The starting design was a nanobody set against a CBM-cenC domain-containing protein from Bacillaceae, which it met with all three CDRs and part of its framework.

Target: MANINRVRNGGFEQSNPNATDSLAPFWIGTGTTEGDDDQLLGNINGDIDAGEFIAQALLPLQVGETYEFKAAITFSDDATSGTIDVSITGSPTRSFQAVNIISTDEYAFYSFTFVATEANAALAIANNSNGDIDIDVVSIKLA

Starting nanobody: QVQLQESGGGLVQAGGSLRLSCAASGNKFILAVMGWYRQAPGKEREFVAAILNSGTTYYADSVKGRFTISRDNAKNTVYLQMNSLKPEDTAVYYCASLDYGYWGQGTQVTVSS

Modelled complex:
Amino acid sequence: MANINRVRNGGFEQSNPNATDSLAPFWIGTGTTEGDDDQLLGNINGDIDAGEFIAQALLPLQVGETYEFKAAITFSDDATSGTIDVSITGSPTRSFQAVNIISTDEYAFYSFTFVATEANAALAIANNSNGDIDIDVVSIKLA
Amino acid sequence: QVQLQESGGGLVQAGGSLRLSCAASGNKFILAVMGWYRQAPGKEREFVAAILNSGTTYYADSVKGRFTISRDNAKNTVYLQMNSLKPEDTAVYYCASLDYGYWGQGTQVTVSS
């Protein structure tokens, strides 16, 4: 049985960076997508500037099961303070400290596990740091 | 079918308040992520506020401290309380169910100086 990603359009490859709503489909927020040479996988990545966010409604989770959130993240410029906050319905918000996120030409992966408490959950990723991030390959799969 | 019905728009003087409502019907997956956007003439649509079914809220910087998004799950309704309105808040306000990209018809808010 394939371990299905509950994040829709997690690699941003369904998005159109040239559209007015460059996050669509499935993603919403104040962030955008871009199609330059800095993508980890495919041709498109997410772009969440300081103070911005993206969010989506997840594919249904199996209540009581353990999932891993995982995303590739890099800062497009150095950050000295703040966090990248990940919220999933029914779970405590998890934070990655901005000073611990790689700010080179390459992405690194950041992850945590959680136990699903709601079948109909929302995912939000908020940039509460003072730097701008690029994000790609966002997944939530059974651990 | 998903239906979003907006109400509460109108004409108000600067410094006044309005409360927008968005009643949602149909697929309950719509309620995971609900939001408000606005579009002024000649400008691109911009994000205003969002509320997740976790209760978490997000606001554009231009409205923080003045606008409050909330939801009443028993009524399948999302609200936008807009206080201390400014002429630059004049726009058509759209409610959205963000799971499927469904948008309401919009409600006009006009703030006179």

Residues are numbered sequentially along each chain, not by an antibody scheme. The nanobody's CDR1 and CDR3 lay against a patch around target Ile28 and Ala57. CDR2 covered target Phe53, Ala122 and Ala124 and formed hydrogen bonds with target Thr89 and Asn120, while framework Glu44 and Phe47 reached target Thr20, Thr30 and Phe53. All structures and outcomes here were computed, not measured, with each swap judged by how a prediction rated the interface. Swaps were always made in the nanobody, and each design was built from and compared with the reference, the best design up to that point.

The first design changed Ser54 to Leu in CDR2, where the serine rested on target Thr89. It was predicted to bind more weakly. Leucine kept that contact and reached target Glu118, but a greasy side chain beside a carboxylate was probably a poor trade for a small polar one.

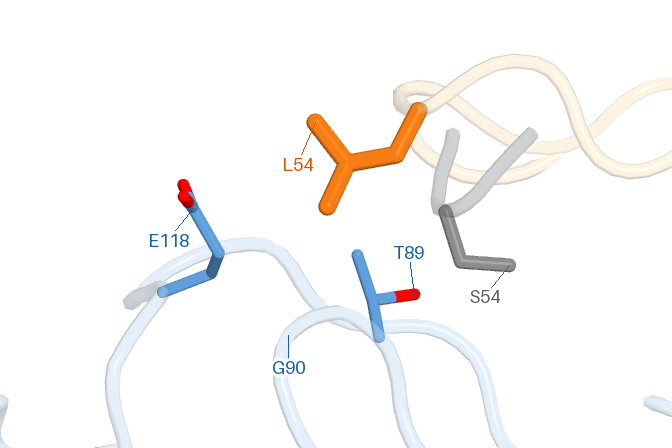
Ser54 to Leu near target Thr89 and Glu118, with the old side chain gray, the new one orange and target residues blue. These views use one predicted model apiece and draw its polar contacts as dashes; the discussion ignores those that don't recur across predictions.

Val33 to Thr altered a CDR1 residue that lay against target Ile28, Gln56 and Ala57. Predicted binding was essentially unchanged. Threonine, similar in shape but more polar, only grazed Ile28 and Ala57, and the pose shifted. Gains such as nanobody Leu52 meeting target Ala57 may have offset losses that included the hydrogen bond from nanobody Asn53 to target Thr89.

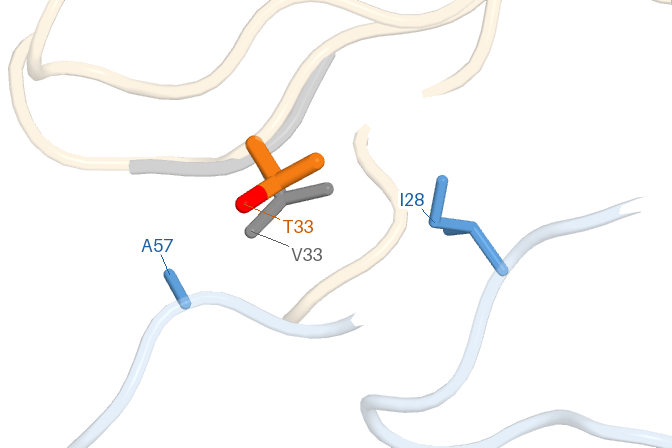
Val33 to Thr by target Ile28 and Ala57, with the old nanobody laid onto the new pose.

In CDR2, Leu52 to Met replaced a side chain sitting on target Ala122. This design was about as good a predicted binder as the reference. Methionine extended to target Ala124 as well, suggesting that either hydrophobic residue could cover these small alanines.

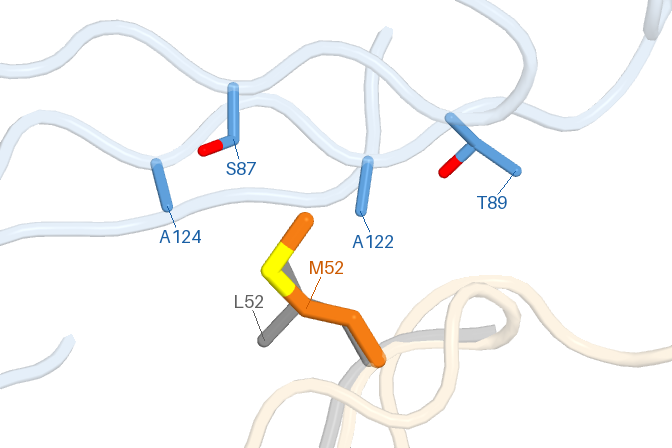
Leu52 to Met among target Ser87, Thr89, Ala122 and Ala124.

Two swaps then came together, Phe29 to Ser in CDR1 and Leu98 to Gly in CDR3. The phenylalanine had no lasting contact with the target, and the leucine leaned on target Ile28. The pair was predicted to bind far more tightly and became the reference. Both new residues touched the target only lightly, Ser29 around Pro60 and Asn120, and Gly98 along Phe26 to Ile28. Nanobody Asp99 moved from target Ala57 to Phe26, and nanobody Tyr100 reached target Asp21. Removing bulk may have let the loops settle, though neither swap could be credited alone.

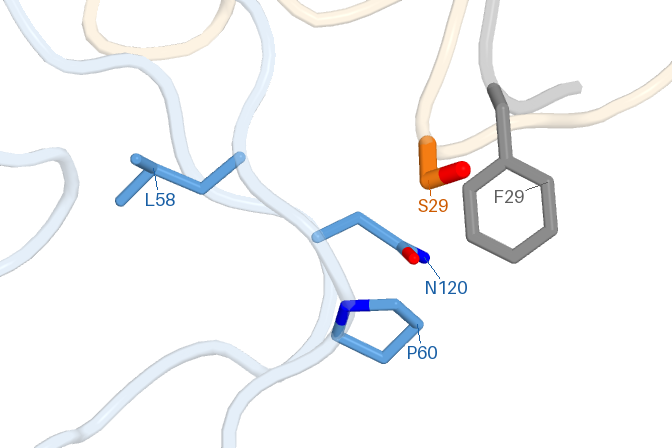
Phe29 to Ser near target Leu58, Pro60 and Asn120.

Asp99 to Ser removed the CDR3 carboxylate that now lay on target Phe26. The prediction hardly moved. Serine merely brushed target Phe26 and Ala57, so it apparently offered little in place of the aspartate.

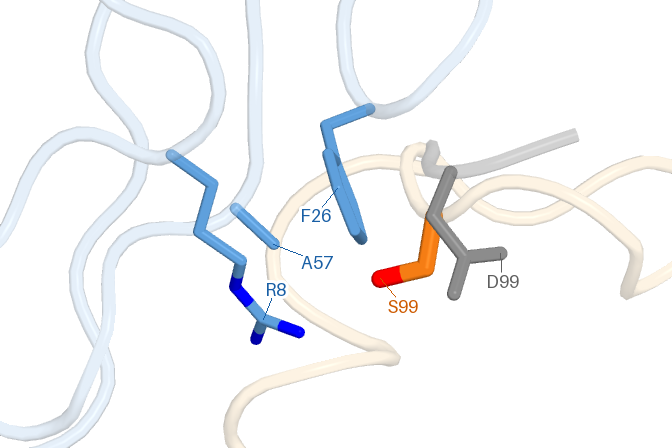
Asp99 to Ser near target Arg8, Phe26 and Ala57.

Next came Asn53 to Tyr in CDR2. The asparagine nestled against target Thr89 and hydrogen-bonded both to it and to the backbone of target Asn120. The result was a much poorer predicted binder. Tyrosine made neither bond and scarcely reached Thr89, which nanobody Ser54 also left. A large ring evidently could not stand in for a compact amide that both donates and accepts hydrogen bonds.

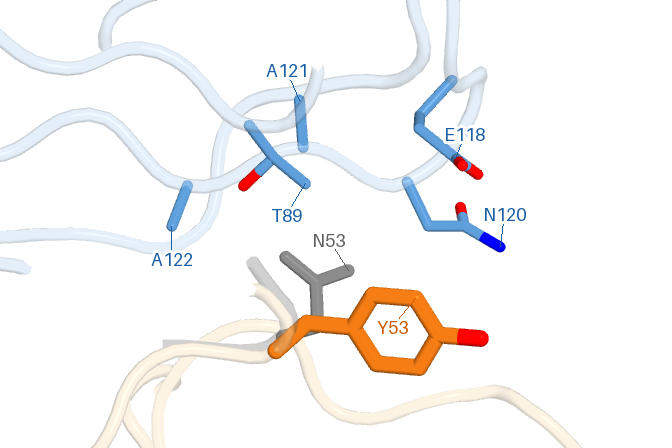
Asn53 to Tyr beside target Thr89, Glu118 and Asn120.

Lys28 to Leu changed a CDR1 residue that just skimmed target Asn120. Predicted binding stayed about level. Leucine was equally peripheral, so the positive charge seemed to matter little in this reference.

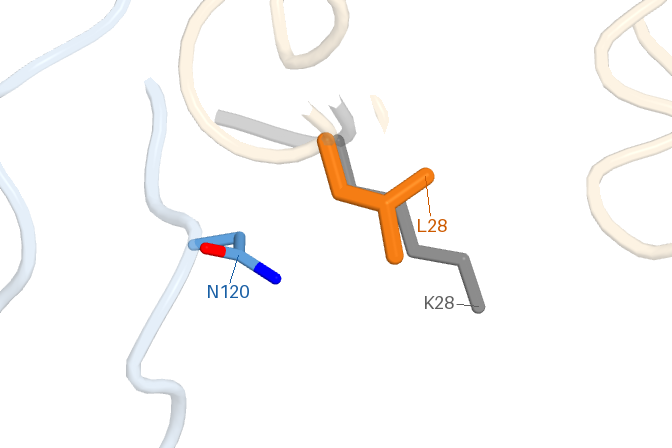
Lys28 to Leu near target Asn120.

Val33 to Leu lengthened the CDR1 side chain that now touched target Ile28, Gln56, Ala57 and Ala122. The design was predicted to bind more tightly and took over as the reference. Leucine gave up Ala122 but reached target Ala55, probably filling this largely nonpolar patch more completely. Nanobody Lys28, Ala32 and Leu52 also settled onto target Asn120, Ala121 and Ala124, respectively.

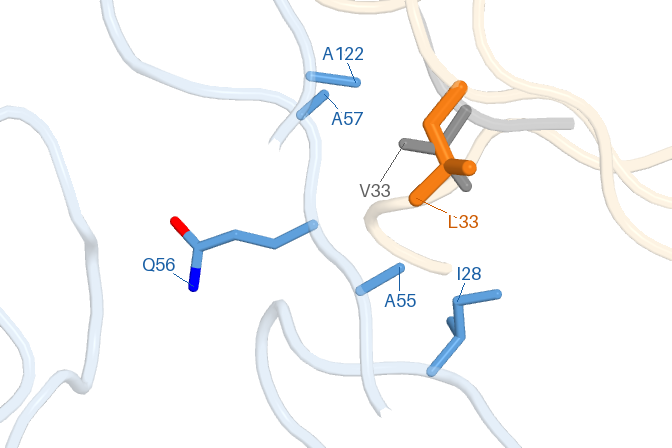
Val33 to Leu among target Ile28, Ala55, Gln56, Ala57 and Ala122.

With the lysine now resting on target Asn120, the next swap was Lys28 to Glu. This made a poorer predicted binder. Glutamate kept only a faint contact, and a hydrogen bond that nanobody Ser29 made to Asn120 in the reference disappeared. Negative charge may also have been unwelcome near a target rich in acidic residues.

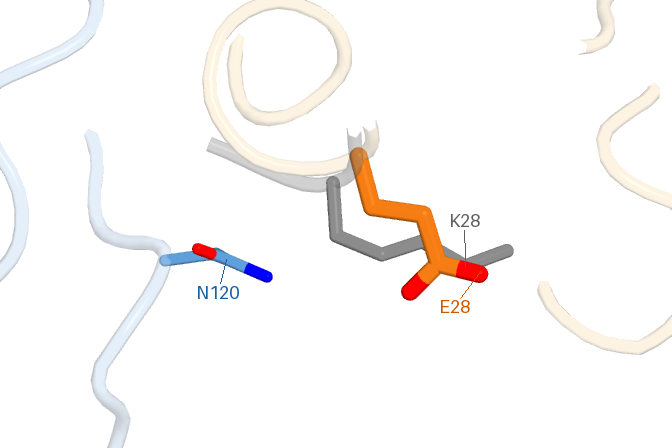
Lys28 to Glu near target Asn120.

Asn53 to Leu and Tyr58 to Met were combined in CDR2. The asparagine linked target Thr89 and Asn120, while the tyrosine lay over target Phe53 and Ala124. Predicted binding was far weaker. Leucine still touched Thr89 but could not form side-chain hydrogen bonds, and methionine kept Phe53 while trading Ala124 for Ala55. CDR1 lost its hold on target Asn120 too. The missing amide was a plausible cause, as with tyrosine at position 53, but the methionine may have contributed.

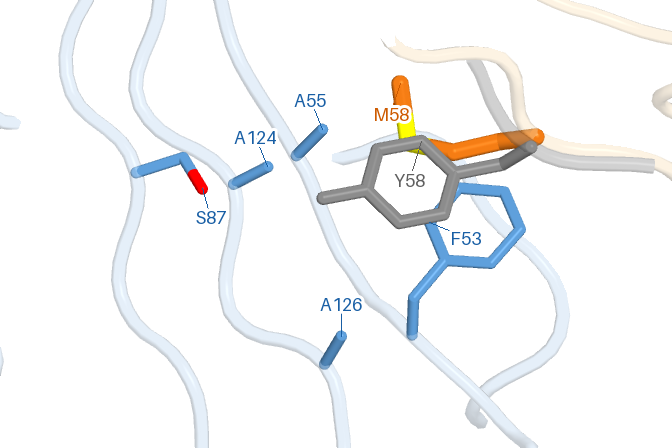
Tyr58 to Met near target Phe53, Ala55, Ala124 and Ala126.

Another design paired Lys28 to Phe with Ser29 to Pro, replacing the CDR1 residues that leaned on and hydrogen-bonded to target Asn120. It was predicted to bind much more weakly. Phenylalanine found no stable contact, proline only grazed Asn120, and nanobody Tyr100 left target Asp21 and Ala24. Proline has neither a hydroxyl nor a backbone NH and may have distorted the loop, although the two effects were not separable.

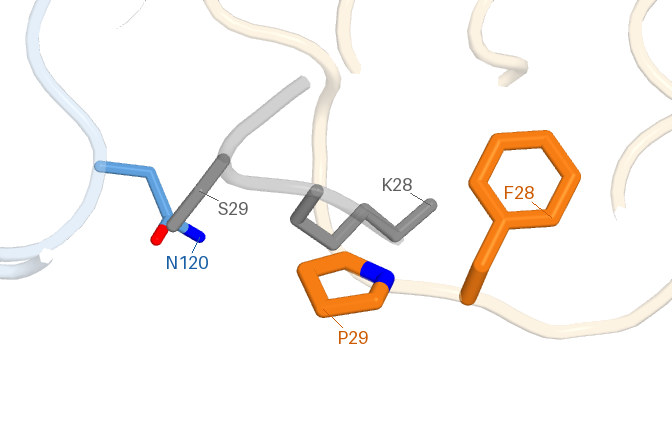
Ser29 to Pro and Lys28 to Phe near target Asn120, with the old nanobody laid onto the new pose.

Lys28 to Arg was then tried with Leu33 to Val. The lysine touched target Asn120, and the leucine spanned target Ile28 and Ala55 to Ala57. A far poorer predicted binder resulted. Arginine hardly met Asn120, nanobody Ser29 lost its hydrogen bond, and valine exchanged target Ala55 for Ala122. Undoing the earlier gain at position 33 probably explained part of the drop, leaving arginine's share uncertain.

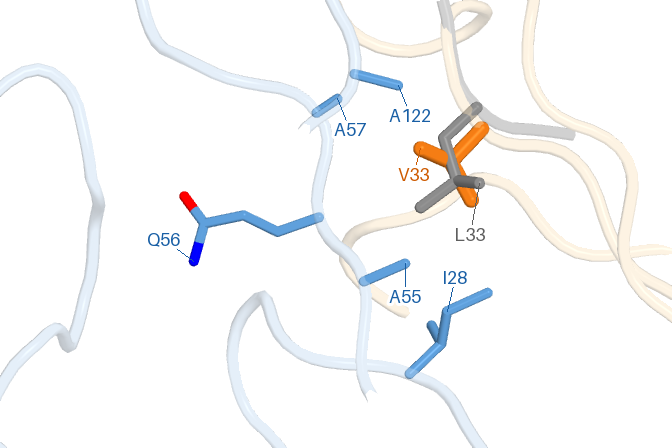
Leu33 to Val among target Ile28, Ala55, Gln56, Ala57 and Ala122.

Lys28 to Glu and Ser29 to Gly again changed both CDR1 partners of target Asn120. This pair was predicted to bind far more weakly. Neither new residue held a contact, and nanobody Tyr100 withdrew from target Asp21, Ala24 and Ile28. The loss exceeded that with glutamate alone, suggesting that serine helped to position the loop in a way flexible glycine could not.

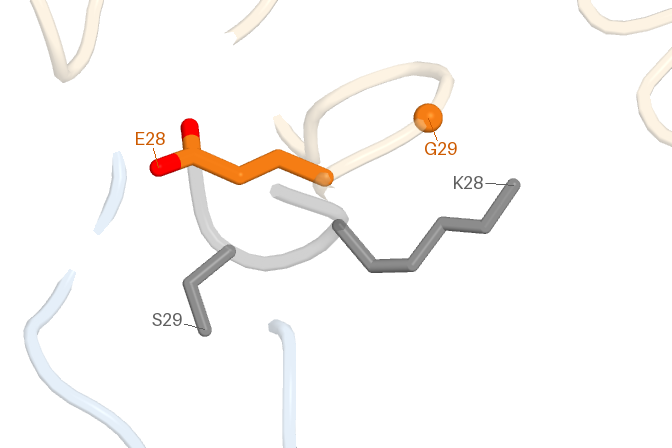
Ser29 to Gly and Lys28 to Glu, with the old nanobody laid onto the new pose and no target residue close enough to be drawn.

Asp99 to Ser was repeated, now with Leu33 present and the aspartate only brushing target Arg8 and Phe26. This time the design was a better predicted binder, and it became the reference. Ser99 lay on target Phe26, paired with it backbone to backbone, and made further hydrogen bonds to the backbones of Phe26 and Ala57. Nanobody Tyr100 moved onto those same residues. Since the swap had been neutral earlier, Leu33 probably seated the nanobody so that a short hydroxyl could reach these partners.

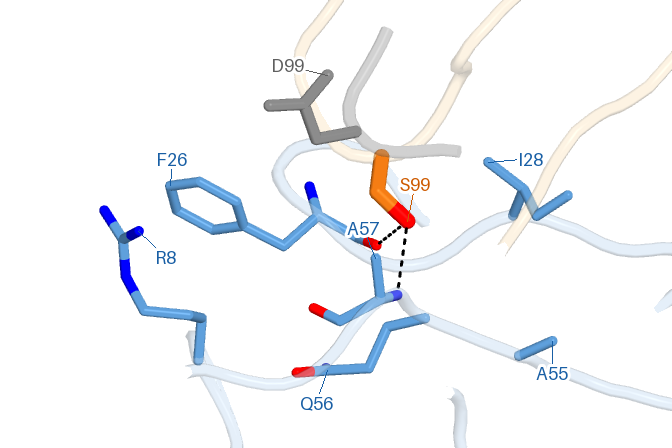
Asp99 to Ser near target Arg8, Phe26, Ile28 and Ala57.

Ser99 to Asn put an amide in place of the serine bonded to the backbones of target Phe26 and Ala57. Predicted binding weakened. Asparagine retained the Ala57 bond and still touched Phe26, but the bonds to Phe26 vanished and nanobody Tyr100 left Ala57. Like the similarly sized aspartate, it may have been too large to draw the backbones together.

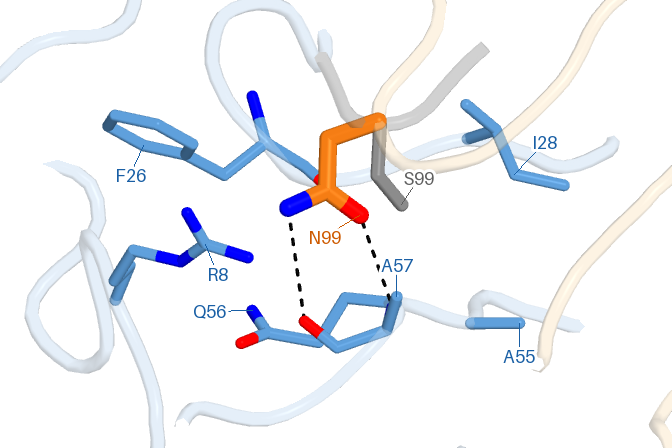
Ser99 to Asn near target Phe26, Ile28 and Ala57.

Tyr58 to Phe removed the hydroxyl from the CDR2 ring covering target Phe53, Ala124 and Ala126. The design was predicted to bind about as tightly as the reference. Phenylalanine kept the same contacts, implying that the ring did the work.

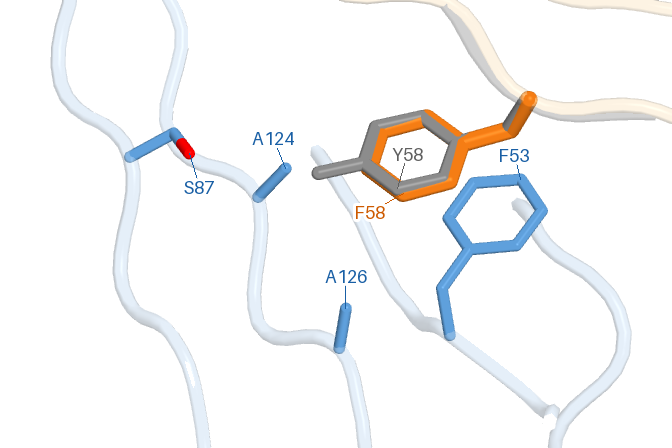
Tyr58 to Phe near target Phe53, Ala124 and Ala126.

The best design overall carried Phe29 to Ser, Val33 to Leu, Leu98 to Gly and Asp99 to Ser. It was predicted to bind far more tightly than the start, with a confidently modelled interface.

Final nanobody: QVQLQESGGGLVQAGGSLRLSCAASGNKSILALMGWYRQAPGKEREFVAAILNSGTTYYADSVKGRFTISRDNAKNTVYLQMNSLKPEDTAVYYCASGSYGYWGQGTQVTVSS

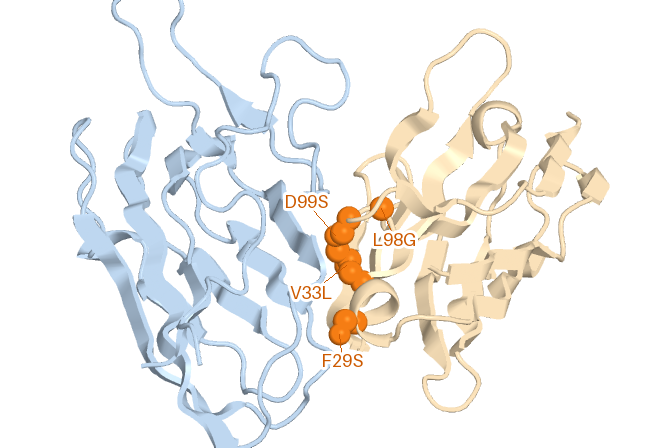
The final complex, with the target pale blue, the nanobody pale orange and side chains that differ from the start as orange spheres.

Against this target, the predictions favored nonpolar cover of the strands, edged by compact hydrogen-bonding residues. Nanobody position 33 did best with leucine against target Ile28 and Ala55 to Ala57. Position 52 accepted leucine or methionine over target Ala122 and Ala124, and position 58 either tyrosine or phenylalanine over target Phe53. Among the polar contacts, the predictions favored Asn53 for target Thr89 and Asn120, Lys28 and Ser29 beside target Asn120 and, with Leu33 in place, Ser99 for the backbones of target Phe26 and Ala57. Glycine at position 98 was favored together with Ser29. The predictions argued against bulky or greasy replacements at positions 53 and 54, glutamate at 28, designs with proline or glycine at 29, and the larger aspartate or asparagine at 99.